The starting design is a 116-residue nanobody directed at a DUF1327 domain-containing protein from Escherichia. Its CDR2 runs along a target strand, pairing backbone to backbone, while CDR1, CDR3 and framework side chains meet an adjacent helix. All structures and binding outcomes here are computed, and none has been tested experimentally.

Target sequence: MKKYDMTVKSLNLENENVGAVLVVCSSQTPSIPLFTIRIDIERQEDVNLSFYELLALKKAATLIQQIADDLAVTA

Starting nanobody, numbered sequentially along the chain: QVQLQESGGGLVQAGGSLRLSCVASGRPISKLVMVWFRQAPGKERKFVAAIYNGGTIDAESVKGRFTISRDNAKNTVHLQMNSLKPEDTAVYYCHSRRPGKKEQYWGKGTQVTVSS

Folding the sequences together gives this model.
Amino acid sequence: MKKYDMTVKSLNLENENVGAVLVVCSSQTPSIPLFTIRIDIERQEDVNLSFYELLALKKAATLIQQIADDLAVTA
Amino acid sequence: QVQLQESGGGLVQAGGSLRLSCVASGRPISKLVMVWFRQAPGKERKFVAAIYNGGTIDAESVKGRFTISRDNAKNTVHLQMNSLKPEDTAVYYCHSRRPGKKEQYWGKGTQVTVSS
């Protein structure tokens, strides 16, 4: 059973970096945000926006995995 | 072994700002997950914000008001706290983890008191 849902809210393309903002919600109350994640990605040649969205999701998932116990709302 | 020392707490009026610092020793903070927690009297310890490897995560309750950042050269993580409210009153703890390891480290905490 999936406990959290994560979506890419925005991508901000700058000269050297792409700043991604992601929002995490509980799967049971998906309209209520719990956490905001900000990921910086190095700008790359010849890639589309979908590349940055996927990479942001992968990096954010890794971050969440590293601190999962710390993110427990009731713990 | 990592040792953590918090500073920057104090008494401030509502609407004010404080900047907390946590100096780490023993390992570069670039290799660590650095986390801020807070604990109000009689309440459970709660997650505030974390920083690791080019990414940050912050709780909705502090969104737009608190900013976590790091200075790798000084091996220090900061929590910039703006627009402080009485409900932000708590002991703030610096916490550190090695990625993929069970080792955890805690500072002694720094008191933040926000008066109305």

Nanobody residues Gly54, Thr56, Asp58 and Glu60 form backbone hydrogen bonds with target Asp40, Arg38, Thr36 and Leu34, respectively. The nanobody's Val33, Phe47 and Ile57 cover a hydrophobic surface between strand and helix, and its Arg97 forms a salt bridge with target Asp70.

Tyrosine in place of Gly54, in CDR2, is predicted to bind better. The backbone bond to target Asp40 persists, and the new ring lies against target Ile39 and Lys59, plausibly burying surface that glycine leaves open. This variant becomes the incumbent.

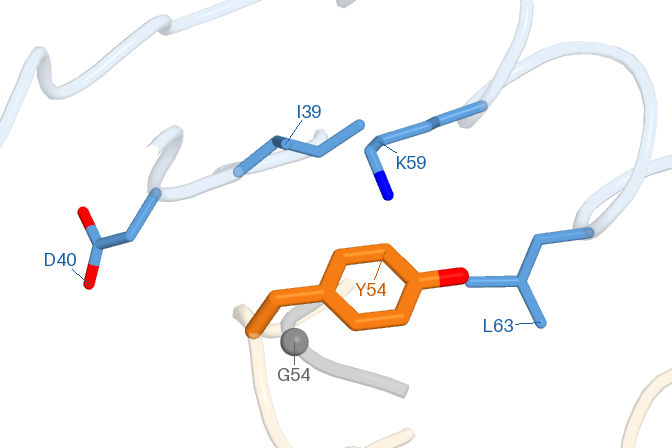
Tyrosine in place of Gly54 near target Ile39, Asp40, Lys59 and Leu63, with the old residue gray, the new one orange and the target blue. Only one of the repeated predictions is pictured each time, with dashes for its possible hydrogen bonds; only those that persist from model to model count as bonds in the text.

Aspartate in place of Thr56 with phenylalanine in place of Ala59, both in CDR2, is strongly disfavored by the calculation. Thr56 pairs with the backbone of target Arg38, and Ala59 rests on target Phe35. The variant cannot be placed reliably on the target, so contacts do not show which mutation is responsible.

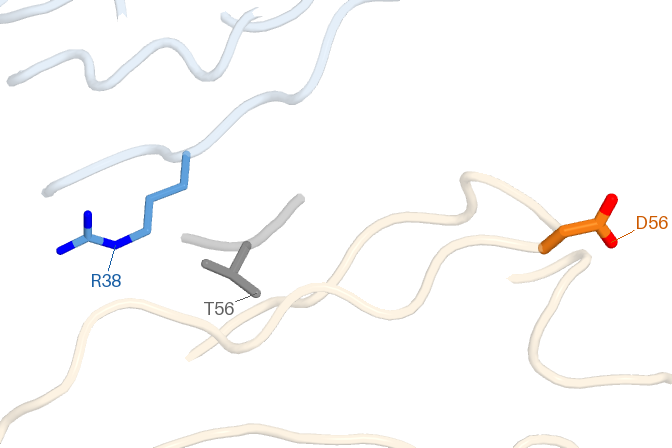
Aspartate in place of Thr56 beside target Arg38, with the variant laid onto the earlier design's pose.

With arginine in place of Gly55, the modelled interaction gets much weaker. The glycine only grazes target Arg38, and the variant yields no trustworthy binding geometry. A long, positive side chain may be crowded or repelled there.

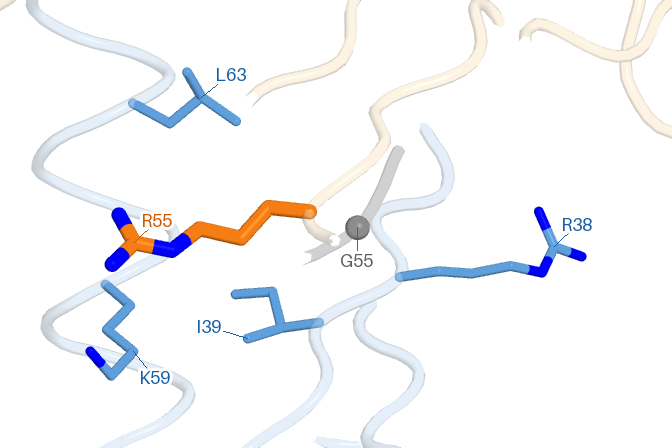
Arginine in place of Gly55, with target Arg38, Ile39, Lys59 and Leu63.

Valine in place of Ile57 scores below the incumbent. Isoleucine spans target Ile37 on the strand and Leu63 on the helix, whereas valine touches only the strand, at Phe35 and Ile37. The backbone bond from CDR3 Gly100 to target Gln66 also disappears. Valine seems too short to bridge strand and helix.

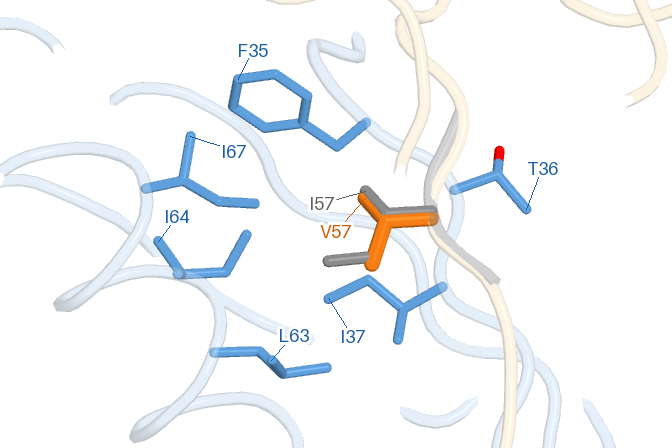
Valine in place of Ile57 among target Phe35, Thr36, Ile37, Leu63, Ile64 and Ile67.

Asparagine in place of Asp58 together with tyrosine in place of His95 is predicted to be tolerated, without gain. Asn58 retains the backbone bond to target Thr36, and Tyr95, in CDR3, hydrogen-bonds to target Asp70 as histidine does. Both preserve the original role, and neither is carried forward.

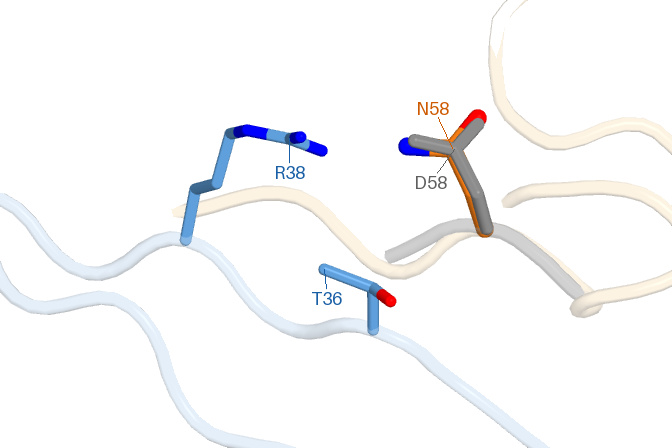
Asparagine in place of Asp58, with target Thr36 and Arg38.

Isoleucine in place of Tyr54 is predicted to be highly damaging. The nanobody shifts, and residue 54 gives up target Ile39, Lys59 and the backbone bond to Asp40, meeting Thr62 instead. A side chain branched close to the backbone may suit this end of the paired strand poorly.

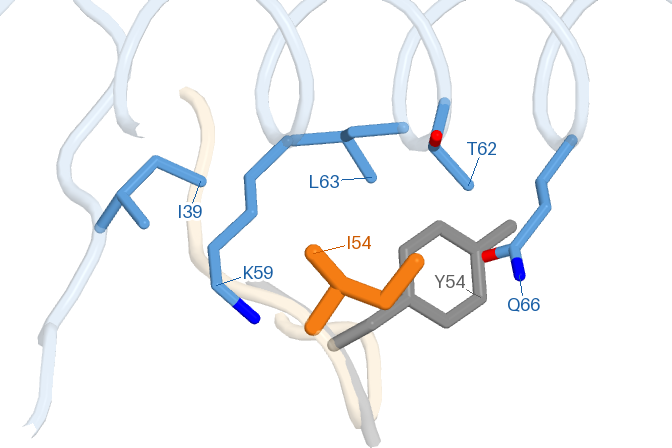
Isoleucine in place of Tyr54 near target Ile39, Lys59, Thr62, Leu63 and Gln66, with the old binder laid onto the new pose.

The calculation disfavors glycine in place of Asp58 combined with serine in place of Ala59. Gly58 still pairs with target Thr36, but Ser59 only brushes target Leu34 and Phe35, where alanine sits against Phe35. A more flexible backbone or a weaker nonpolar contact could each be responsible.

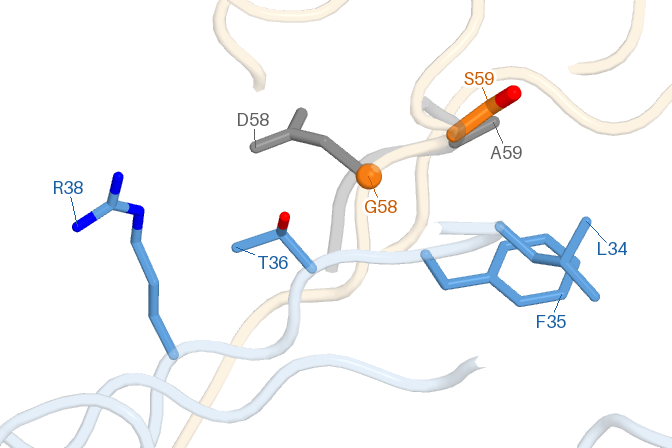
Glycine in place of Asp58 and serine in place of Ala59, with target Leu34, Phe35, Thr36 and Arg38.

Asparagine in place of Tyr54 scores about level with the incumbent. The ring's contacts with target Ile39 and Lys59 are lost, but asparagine keeps the backbone pairing with target Asp40 and adds a hydrogen bond to that residue's main chain. Polar bonding apparently compensates for the lost packing. Tyrosine stays.

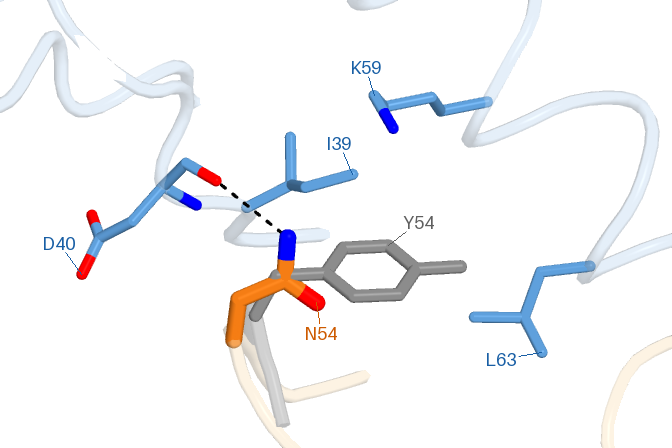
Asparagine in place of Tyr54, with target Ile39, Asp40, Lys59 and Leu63.

Isoleucine in place of Val33, in CDR1, is favored by the calculation and joins the incumbent. Both residues contact target Leu63, so no new partner explains the gain. The extra carbon may fill the space against the helix more snugly.

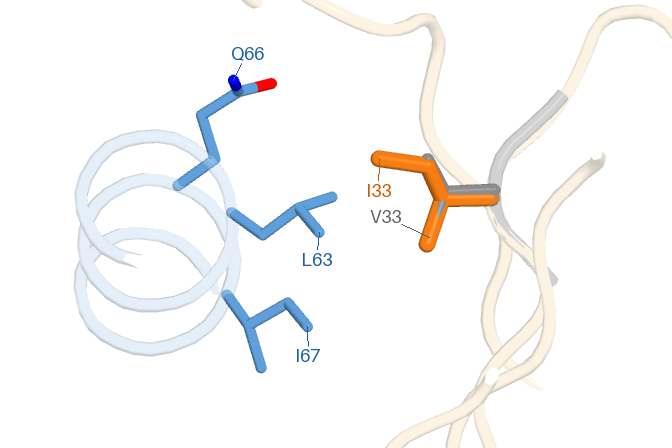
Isoleucine in place of Val33, facing target Leu63, Gln66 and Ile67.

Histidine in place of Tyr54 is predicted to bind worse. It keeps the backbone bond and leans on target Asp40, but leaves target Ile39, Lys59 and Leu63. It thus appears to lose tyrosine's packing without gaining asparagine's compensating bond.

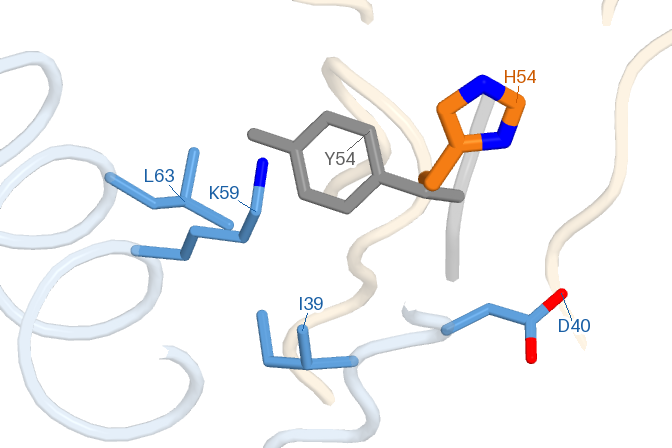
Histidine in place of Tyr54, with target Ile39, Asp40, Lys59 and Leu63.

Methionine in place of Ile57 leaves the modelled interaction essentially unchanged. It keeps target Ile37 and trades Leu63 for Phe35, Ile64 and Leu71. Unlike valine, it still reaches the helix, which may explain why it is tolerated. Isoleucine is retained.

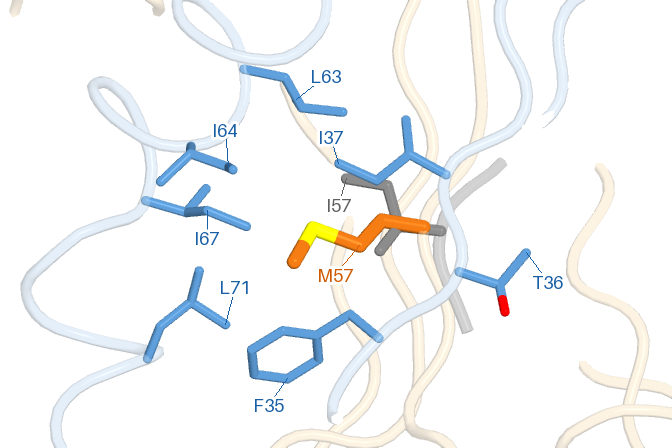
Methionine in place of Ile57 among target Phe35, Thr36, Ile37, Leu63, Ile64, Ile67 and Leu71.

Threonine in place of Arg97, in CDR3, scores far below the incumbent. Arginine hydrogen-bonds to target Gln66 and forms the salt bridge with Asp70, while threonine offers only a neutral hydrogen bond and close contact with Asp70. Nanobody His95 and Gly100 also lose their bonds to the helix, suggesting that arginine's charge and reach support a wider polar network.

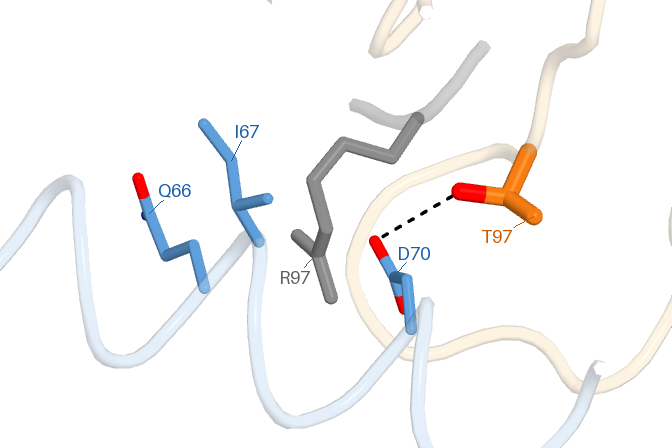
Threonine in place of Arg97, with target Gln66, Ile67 and Asp70.

Aspartate in place of Thr56, now alone, is predicted to be neutral and is not kept. The backbone bond to target Arg38 remains, and a salt bridge to it brings no net benefit, perhaps because both charges must shed water. This points to Phe59 as the likelier problem in the earlier pair, although the incumbent has since changed at position 33.

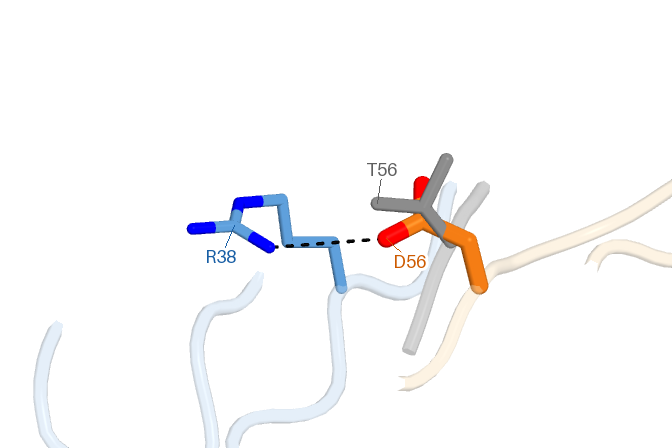
Aspartate in place of Thr56, beside target Arg38.

With isoleucine in place of Tyr52 and asparagine in place of Arg97, the modelled interaction gets weaker. Ile52, in CDR2, keeps contact with target Leu63 but lacks tyrosine's hydrogen bond to the Arg38 backbone. Asn97 bonds to target Gln66 and Asp70 but cannot form a salt bridge. The missing charge fits the threonine result, though the two mutations are not separated here.

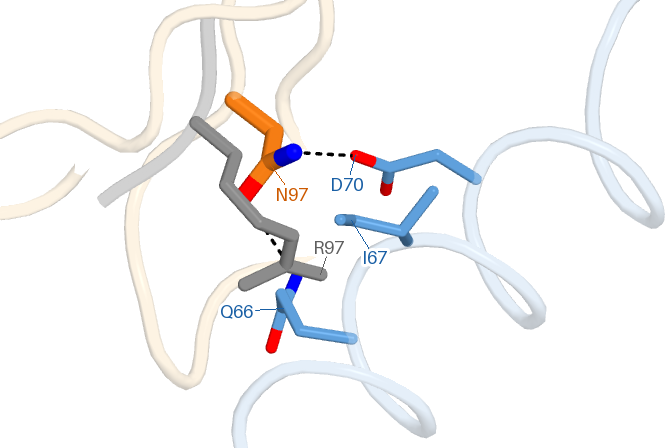
Asparagine in place of Arg97, with target Gln66, Ile67 and Asp70.

Asparagine in place of Tyr52 together with alanine in place of Gly55 is predicted to be advantageous. Asn52 still touches target Leu63, despite losing the bond to the Arg38 backbone. The methyl group of Ala55 settles against target Ile39, while nanobody Tyr54 leaves Ile39 and bonds to the backbone of target Lys59. The loop may fit more closely as a whole, but neither mutation can be credited alone. Both enter the incumbent.

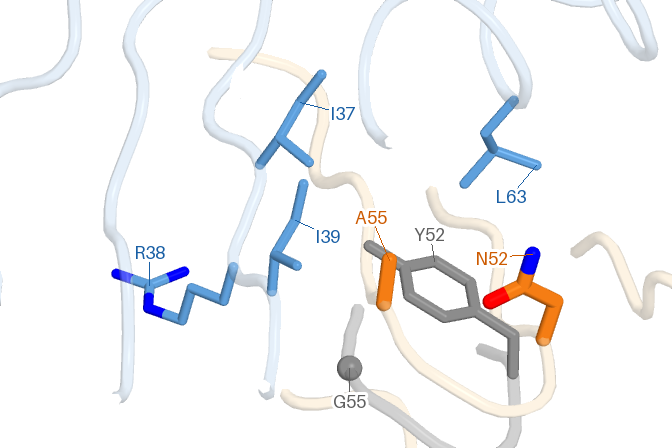
Asparagine in place of Tyr52 and alanine in place of Gly55, with target Ile37, Arg38, Ile39 and Leu63.

On this background, methionine in place of Ile57 again scores on a par with the incumbent. It holds isoleucine's contacts with target Phe35, Ile37 and Leu63 and extends to Leu71, but nanobody Ile33 and Asn52 lose touch with Leu63. These changes may cancel, and isoleucine stays.

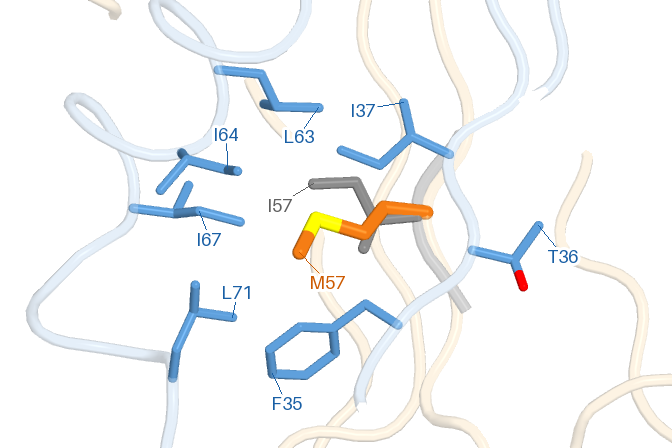
Methionine in place of Ile57, with target Phe35, Thr36, Ile37, Leu63, Ile64, Ile67 and Leu71.

Leucine in place of Ile33 with aspartate in place of Asn52 is predicted to bind worse. Ile33 now meets target Leu63, Gln66 and Ile67, of which leucine keeps only Leu63, and Asp52 scarcely reaches Leu63. Either poorer shape matching or a charge beside a hydrophobic surface could account for the decline.

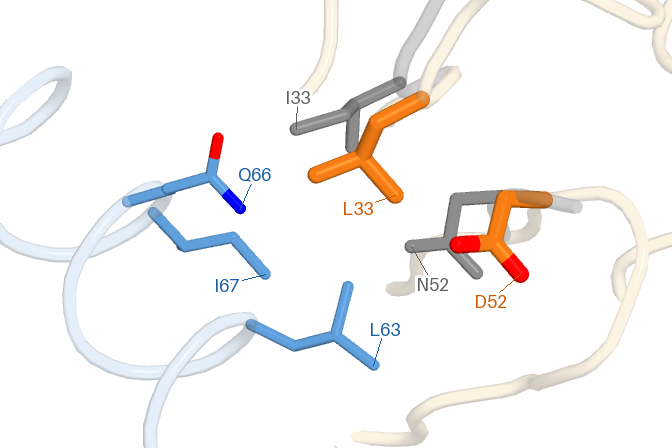
Leucine in place of Ile33 and aspartate in place of Asn52, with target Leu63, Gln66 and Ile67.

The best design overall therefore carries Ile33, Asn52, Tyr54 and Ala55. It scores far above the starting nanobody, and its interface is predicted with confidence.

Final sequence: QVQLQESGGGLVQAGGSLRLSCVASGRPISKLIMVWFRQAPGKERKFVAAINNYATIDAESVKGRFTISRDNAKNTVHLQMNSLKPEDTAVYYCHSRRPGKKEQYWGKGTQVTVSS

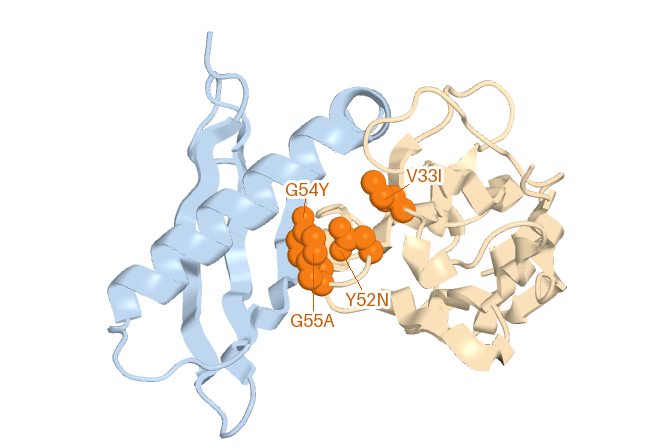
The final complex, with the target pale blue, the nanobody pale orange and the side chains that differ from the start as orange spheres.

Against this target, the predictions favor a binder that pairs with the strand from Leu34 to Asp40, here through nanobody positions 54, 56, 58 and 60, while covering the neighboring hydrophobic surface. On the nanobody, they favor isoleucine at 33 against the helix and a nonpolar residue at 57 long enough to span strand and helix, with framework Phe37 and Phe47 remaining in contact throughout the final interface's helical edge near target Asp70. Position 54 accepts tyrosine for packing or asparagine for hydrogen bonding, and Asn52 with Ala55 is favored as a pair. Target Asp70 is best met by arginine at 97, alongside a hydrogen-bonding residue at 95, whereas an added salt bridge to target Arg38 brings no predicted gain. The calculations argue against isoleucine or histidine at 54, arginine at 55, valine at 57 and a short, neutral residue at 97. More tentatively, since these mutations appear only in pairs, they discourage replacing Ala59, or introducing leucine at 33 or aspartate at 52.